# Editing an antibody against a bacterial SAP domain-containing protein

Target, a bacterial SAP domain-containing protein: MLESRPEFKDIKSFEEFNKYYWYREELSKVCKSLGLEYRGTKKELNYIIEEYFKGNKIKKIFKE

Starting antibody Fv: VH: QVQLVQSGAEVKKPGSSVKVSCKASGGIFDIQGIGWVRQAPGQGLEWMGVIYLDIGFADYPQRFQGRVTITADESTATAYMELRSLRSDDTAVYYCARIREDENGNYTLDYWGQGTLVTVSS VL: DIQMTQSPSSLSASVGDRVTITCRASDMISNSLNWYQHKPGEAPKLLIYSASRLHTGVPSRFSGSGSGTDFTLTINNLQPEDFATYYCQQYYGRFFSFGGGTKVEIK

Predicted complex (target, then binder):
Amino acid sequence: MLESRPEFKDIKSFEEFNKYYWYREELSKVCKSLGLEYRGTKKELNYIIEEYFKGNKIKKIFKE
Amino acid sequence: QVQLVQSGAEVKKPGSSVKVSCKASGGIFDIQGIGWVRQAPGQGLEWMGVIYLDIGFADYPQRFQGRVTITADESTATAYMELRSLRSDDTAVYYCARIREDENGNYTLDYWGQGTLVTVSS
Amino acid sequence: DIQMTQSPSSLSASVGDRVTITCRASDMISNSLNWYQHKPGEAPKLLIYSASRLHTGVPSRFSGSGSGTDFTLTINNLQPEDFATYYCQQYYGRFFSFGGGTKVEIK
Repeated sequence: MLESRPEFKDIKSFEEFNKYYWYREELSKVCKSLGLEYRGTKKELNYIIEEYFKGNKIKKIFKE
Repeated sequence: QVQLVQSGAEVKKPGSSVKVSCKASGGIFDIQGIGWVRQAPGQGLEWMGVIYLDIGFADYPQRFQGRVTITADESTATAYMELRSLRSDDTAVYYCARIREDENGNYTLDYWGQGTLVTVSS
Repeated sequence: DIQMTQSPSSLSASVGDRVTITCRASDMISNSLNWYQHKPGEAPKLLIYSASRLHTGVPSRFSGSGSGTDFTLTINNLQPEDFATYYCQQYYGRFFSFGGGTKVEIK
């Protein structure tokens, strides 16, 4: 029986978050709602969320 | 225009819990989150945590982890803060405030509720 | 967590004075700092955001400066309605935090 993914609001750590698959659009919504940079690749958005759980807010990724 | 109206004063015994409500008149439109701040007598302002309304995510500093629960009910445009295992040093005025992000990513607490006095005494 | 150290804890001043309040962050917070005014029996009121930007309706005698770790609130030509407690607040970190407050009292 497949175990359903919890809603983001019920997740308490990045370790727990990282157990599940998230679509990029879902990552972007989470980042935007937390006041973080929300435009970027899936890999960049995962890094931003990991940093948030560490206590760091990344509001801009410098891009040239 | 947003107004935040809080529930009335409460007197509690040590070991009990309290749940303070914060109703947003005019709805929750244009509100990124609802934060909670308290002030004990003779002390400064203390951040308790936030609920980000779009995703329903509540976030608390470590000193309140396990004791506080912040929730919101969109249908009534009301946020709630519950503090459990009350101690005498939890006596304080409790405020809710709107968290608003501007176009440049600045966060402010620009509208505040009137405050709710919670007194914890035996 | 980011701690905010505010000084002085209180000061006495007369109407017309220039007063200066300082706030220091334990870590680099860029310009992610707000100032609030708090009077007894009232809710706190936003004065300055982003270190130096006046909130709508706030008199121009209030000004904020600083970046990084050191910030200043200045009140020029102190008015009777300015006797209050002032708080800095950072929003750079995951969790917000306030300075300890500065009570501005009439001399």

The site combines helical target residues, including F8, K29, S33, L34, Y52 and F53, with loop residues such as G35, G55, K57 and K59. Antibody residues are marked heavy-chain or light-chain and numbered sequentially along each chain. All structures and binding effects here are computed, not measured. Each design is compared with the current lead, initially the starting antibody.

## 1. Heavy-chain D59N

D59N, in CDR-H2, comes out far behind in the prediction. The aspartate hydrogen-bonds to target Y52 and rests against it, while the variant cannot be placed reliably. Asparagine is similar in size but neutral, so the charged acceptor may matter.

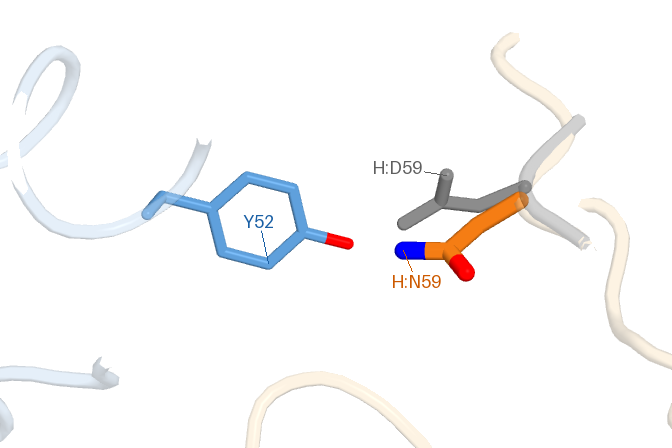
Heavy-chain D59N overlaid on the lead's pose near target Y52, with the old side chain gray, the new orange and the target blue. These views use one predicted model apiece and draw its polar contacts as dashes; the text counts only contacts that most of the models share.

## 2. Heavy-chain I55F

The prediction puts I55F, also in CDR-H2, far behind. Isoleucine nestles against target F8, K29, S33 and L34; phenylalanine leaves the binding mode uncertain. The space may require a particular shape as well as hydrophobicity.

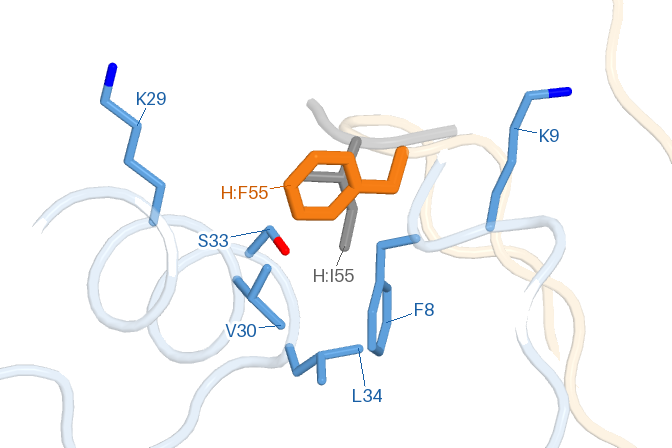
Heavy-chain I55F among target F8, K29, S33 and L34.

## 3. Heavy-chain E101Y

E101Y, in CDR-H3, comes out far ahead in the prediction and becomes the current lead. Glutamate only grazes target K32 and G35. Tyrosine hydrogen-bonds to the target backbone at K32 and S33 and lies against L34 and G35. Heavy-chain I55, F57 and Y107 also gain packing, with target V30, Y52 and K57 respectively. A ring with a hydroxyl donor seems well suited to this exposed backbone.

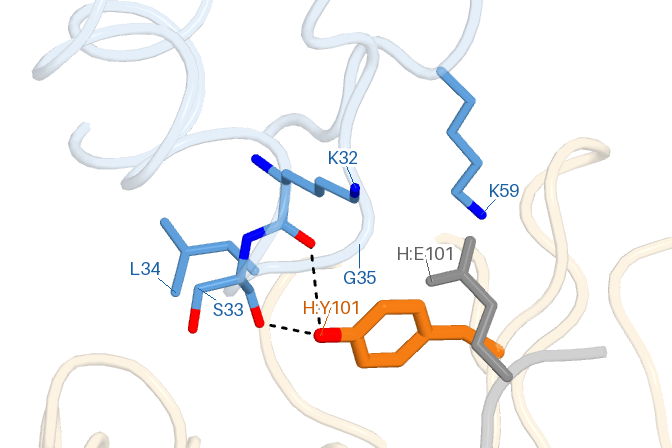
Heavy-chain E101Y beside target K32, S33, L34 and G35.

## 4. Light-chain R94Y

With R94Y, in CDR-L3, the design falls far behind in the prediction. Arginine lies along target Y52 and G55, hydrogen-bonds to the F53 backbone, and pairs its own backbone with G55. The variant has no dependable pose, perhaps because a rigid ring cannot follow arginine's path.

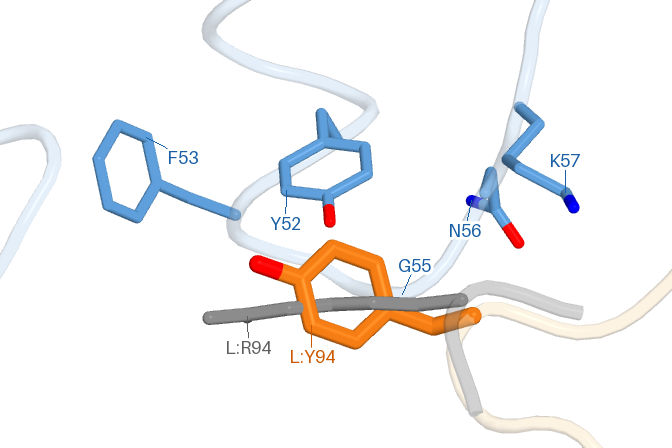
Light-chain R94Y overlaid on the lead's pose near target Y52, F53 and G55.

## 5. Heavy-chain D59Y

D59Y finishes far behind in the prediction. Aspartate's hydrogen bond and packing with target Y52 give way to an unresolved interface. Like asparagine, tyrosine lacks the charge, and it adds bulk too.

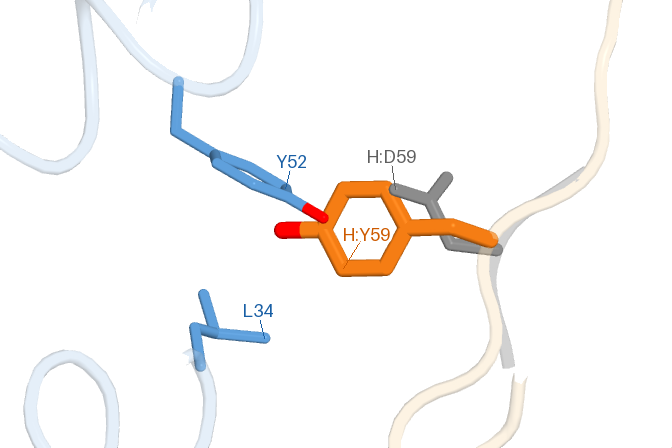
Heavy-chain D59Y overlaid on the lead's pose near target L34 and Y52.

## 6. Heavy-chain I55L

I55L lands far behind in the prediction. The lead's isoleucine touches target F8, K29, V30 and S33, but no trustworthy complex emerges with leucine. These side chains are isomers, which suggests that branching close to the backbone matters here.

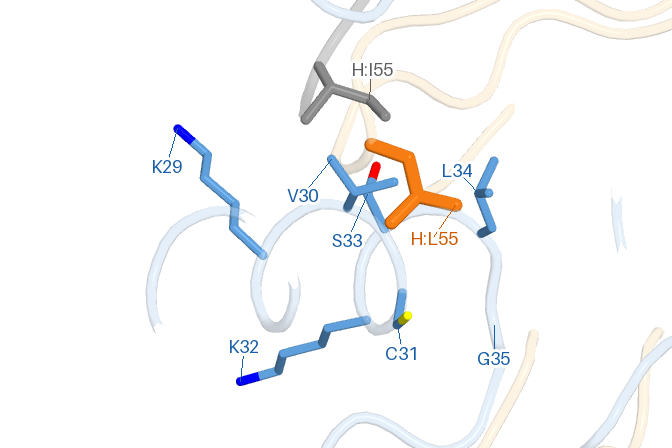
Heavy-chain I55L overlaid on the lead's pose along target K29 through G35.

## 7. Heavy-chain F57I

In the prediction, CDR-H2 edit F57I trails by a wide margin. Phenylalanine contacts target F8, K9, L34 and Y52. The variant docks differently, putting isoleucine against target S28, K29, K32 and Y38. The broad ring probably helps hold the original orientation.

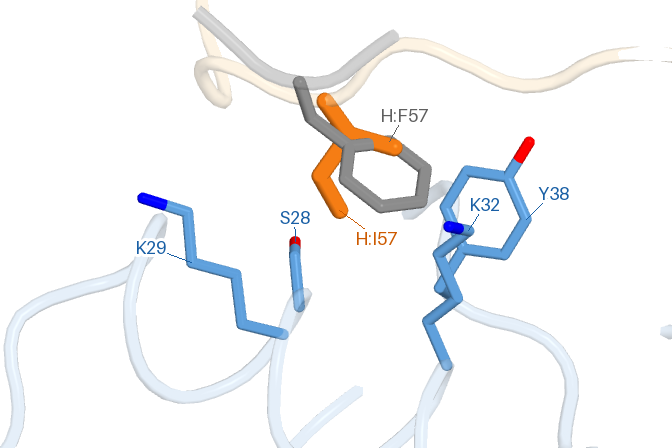
Heavy-chain F57I near target S28, K29, K32 and Y38, with the lead overlaid on the variant's pose.

## 8. Light-chain F96W

F96W, in CDR-L3, comes out behind in the prediction. Either ring only brushes target K57, but heavy-chain I55, D59 and Y101 lose packing with target V30, Y52 and L34 respectively. The larger ring may disturb neighboring loops while adding no useful contact.

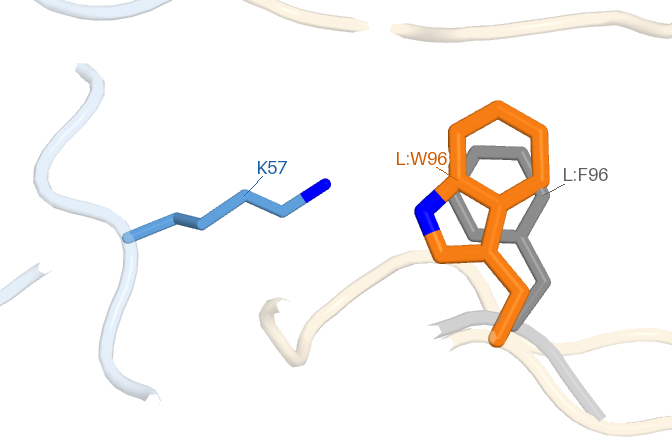
Light-chain F96W beside target K57.

## 9. Light-chain R94K

R94K ends up far behind in the prediction. Arginine engages target Y52, F53 and G55, whereas the lysine variant's placement is unreliable. Positive charge alone appears insufficient; arginine's longer reach and flat, hydrogen-donating tip may be needed.

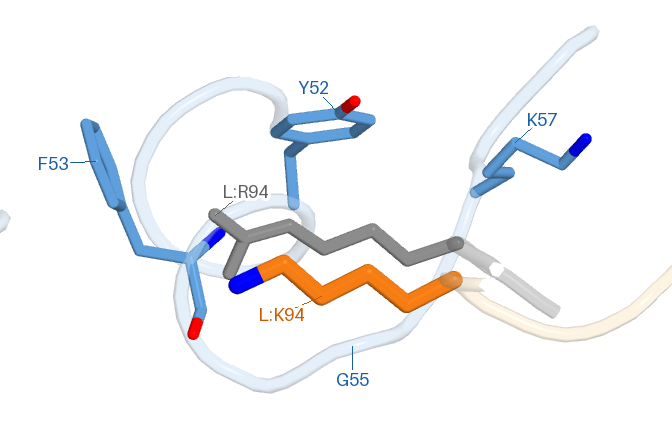
Light-chain R94K overlaid on the lead's pose near target Y52, F53 and G55.

## 10. Heavy-chain Y52N

The prediction leaves Y52N, in CDR-H2, far behind. Asparagine still touches target L34, as tyrosine does, but heavy-chain F57 and D59 stop packing against target Y52. The antibody's tyrosine may brace its neighbors in addition to making its own contact.

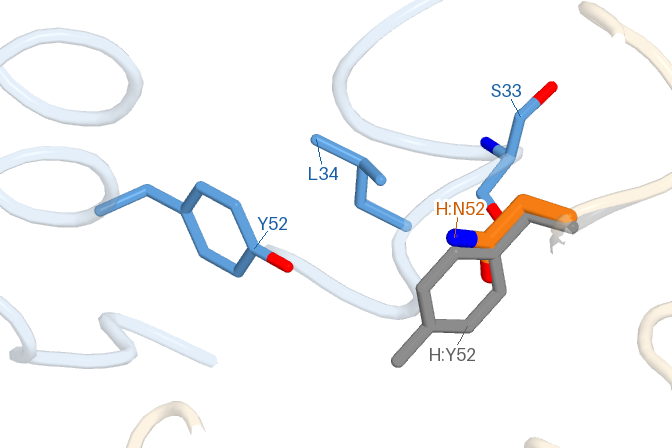
Heavy-chain Y52N near target S33, L34 and Y52.

## 11. Heavy-chain Q32F

Q32F, in CDR-H1, moves ahead in the prediction and joins E101Y in the current lead. Glutamine has no persistent target contact in the preceding lead, while phenylalanine covers target S33, L34 and G35. Heavy-chain Y101 exchanges its bonds to the target K32 and S33 backbone for one to G35, and stops packing against L34. The new nonpolar cover seems to outweigh those losses.

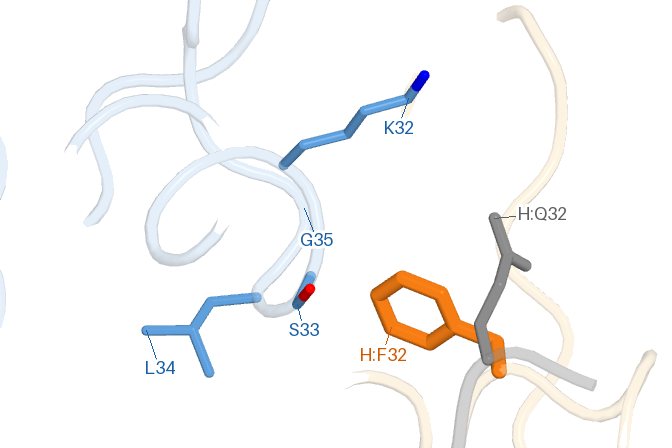
Heavy-chain Q32F beside target S33, L34 and G35.

## 12. Heavy-chain F29S

F29S, in CDR-H1, comes out ahead in the prediction and is carried forward with E101Y and Q32F. Neither phenylalanine nor serine makes lasting contact with the target, so contacts do not explain the gain. An effect on loop shape is possible.

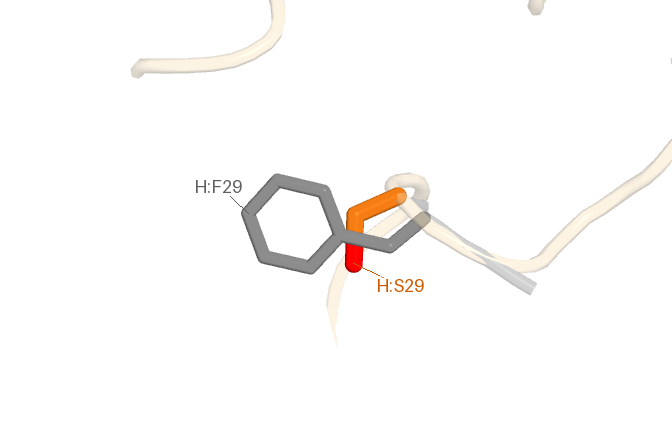
Heavy-chain F29S, with no target residue close enough to draw.

## 13. Light-chain R94D

R94D drops far behind in the prediction. Arginine lies against target Y52, F53 and G55, but aspartate yields no credible docking. Short and negatively charged, it is ill equipped to donate a hydrogen bond to the target F53 backbone.

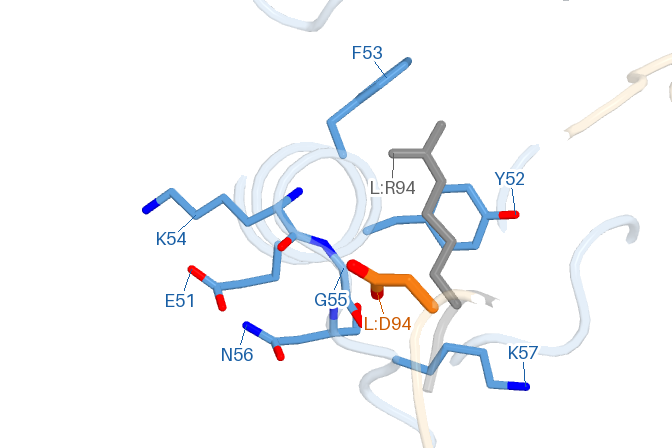
Light-chain R94D overlaid on the lead's pose near target Y52, F53 and G55.

## 14. Heavy-chain F57Q

For F57Q, the prediction shows a design far behind. Phenylalanine spans target F8, K9, L34 and Y52; with glutamine, the pose is in doubt. Taken with the isoleucine result, this suggests the largely nonpolar patch favors an aromatic face.

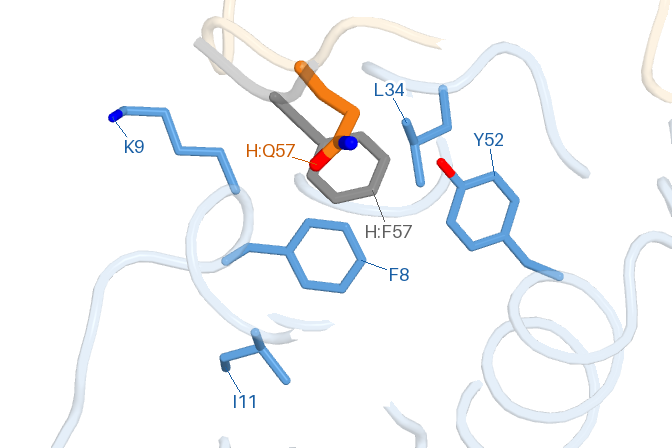
Heavy-chain F57Q near target F8, K9, L34 and Y52.

## 15. Light-chain R94Y

Applied to the lead that now includes heavy-chain Q32F/F29S, R94Y again comes out far behind in the prediction. Arginine's contacts with target Y52, F53 and G55 have no reliably modelled replacement. The heavy-chain gains do not appear to compensate for losing it.

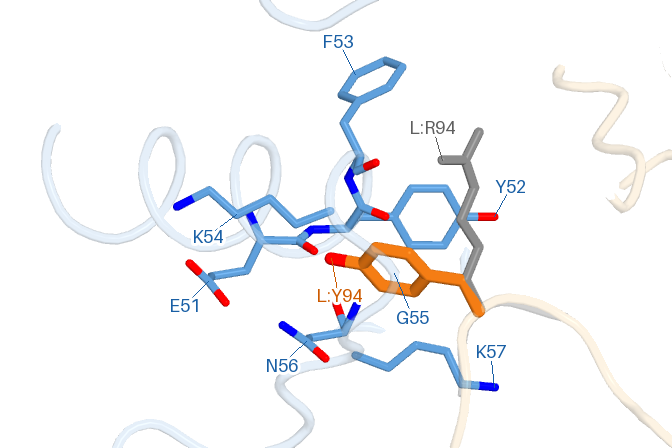
Light-chain R94Y overlaid on the lead's pose along target E51 through K57.

## 16. Heavy-chain F32R

F32R falls behind in the prediction. Phenylalanine covers target S33, L34 and G35, while arginine merely skims target K32. Heavy-chain D54 loses its hydrogen bond and packing with target S33. Heavy-chain Y101 shifts its backbone bond from target G35 to S33, and heavy-chain Y107 gains packing with G35. That rearrangement apparently cannot make up for the ring.

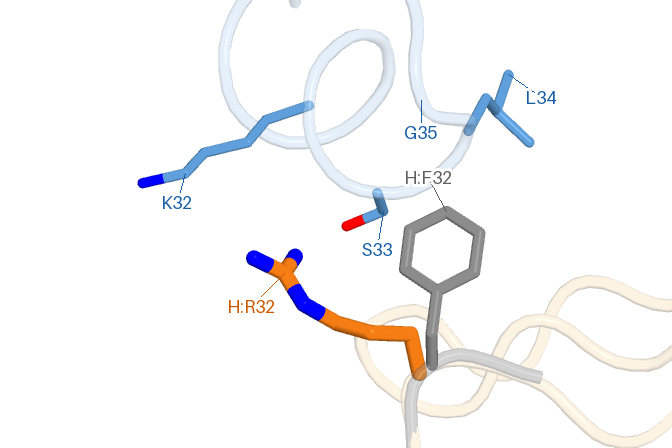
Heavy-chain F32R beside target K32, S33, L34 and G35.

## 17. Light-chain R94I

The prediction places R94I far behind. Arginine both packs and hydrogen-bonds around target Y52, F53 and G55, while the isoleucine variant has no well-defined pose. A nonpolar side chain could supply packing, but not the side-chain hydrogen bond.

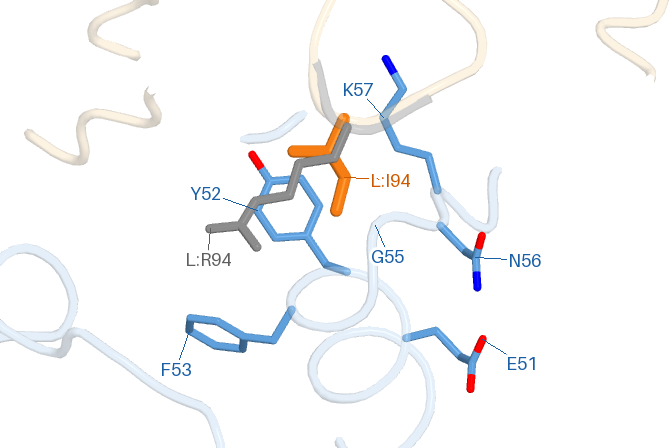
Light-chain R94I overlaid on the lead's pose near target Y52, F53 and G55.

## 18. Heavy-chain Y52L

Y52L comes out far behind in the prediction. Leucine keeps tyrosine's contact with target L34, yet heavy-chain F32 loses that same partner, and heavy-chain I55 loses target K29 and V30. As with asparagine, the losses fall on neighbors, consistent with a supporting role for tyrosine.

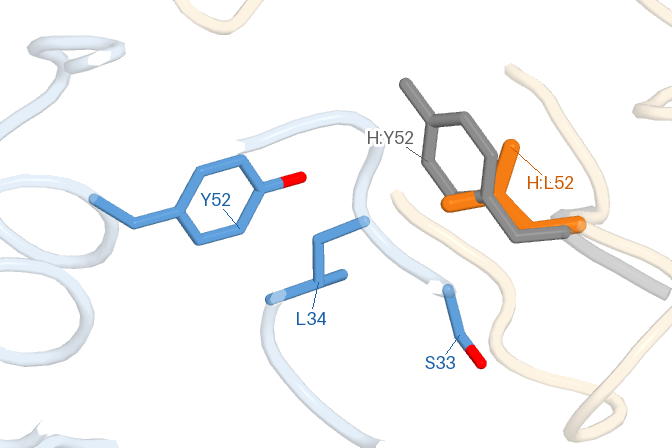
Heavy-chain Y52L near target S33, L34 and Y52.

## What the target wants

The best design carries heavy-chain F29S/Q32F/E101Y. It comes out far ahead of the start in the prediction, with a confidently modelled interface.

Final sequence: VH: QVQLVQSGAEVKKPGSSVKVSCKASGGISDIFGIGWVRQAPGQGLEWMGVIYLDIGFADYPQRFQGRVTITADESTATAYMELRSLRSDDTAVYYCARIRYDENGNYTLDYWGQGTLVTVSS VL: DIQMTQSPSSLSASVGDRVTITCRASDMISNSLNWYQHKPGEAPKLLIYSASRLHTGVPSRFSGSGSGTDFTLTINNLQPEDFATYYCQQYYGRFFSFGGGTKVEIK

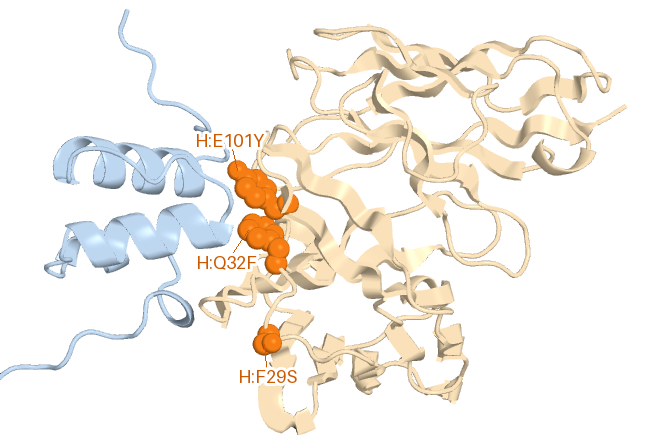
The final complex, with the target pale blue, the antibody pale orange and the edited side chains as orange spheres.

Around target S33, L34 and G35, the predictions favor aromatic cover and hydrogen bonds: heavy-chain F32 supplies packing, while heavy-chain Y101 and Y107 bond to the target backbone. Heavy-chain S29 is favored for reasons the contacts leave open.

In CDR-H2, they favor keeping heavy-chain Y52 as an apparent brace, branched I55 against target F8, K29 and V30, aromatic F57 across target F8, L34 and Y52, and acidic D59 bonded to target Y52. Light-chain position 94 does best with arginine, which reaches the target F53 backbone.

Other modelled hydrogen bonds were not tested by editing: heavy-chain D54 to target S33, the heavy-chain G105 backbone to target K59, and the light-chain Y91 and G93 backbones to target K57.

The predictions argue against tryptophan at light-chain 96, arginine at heavy-chain 32, and removing the rings at heavy-chain 52 and 57. Even conservative swaps at the anchors, namely heavy-chain I55L, heavy-chain D59N and light-chain R94K, carry a large predicted cost.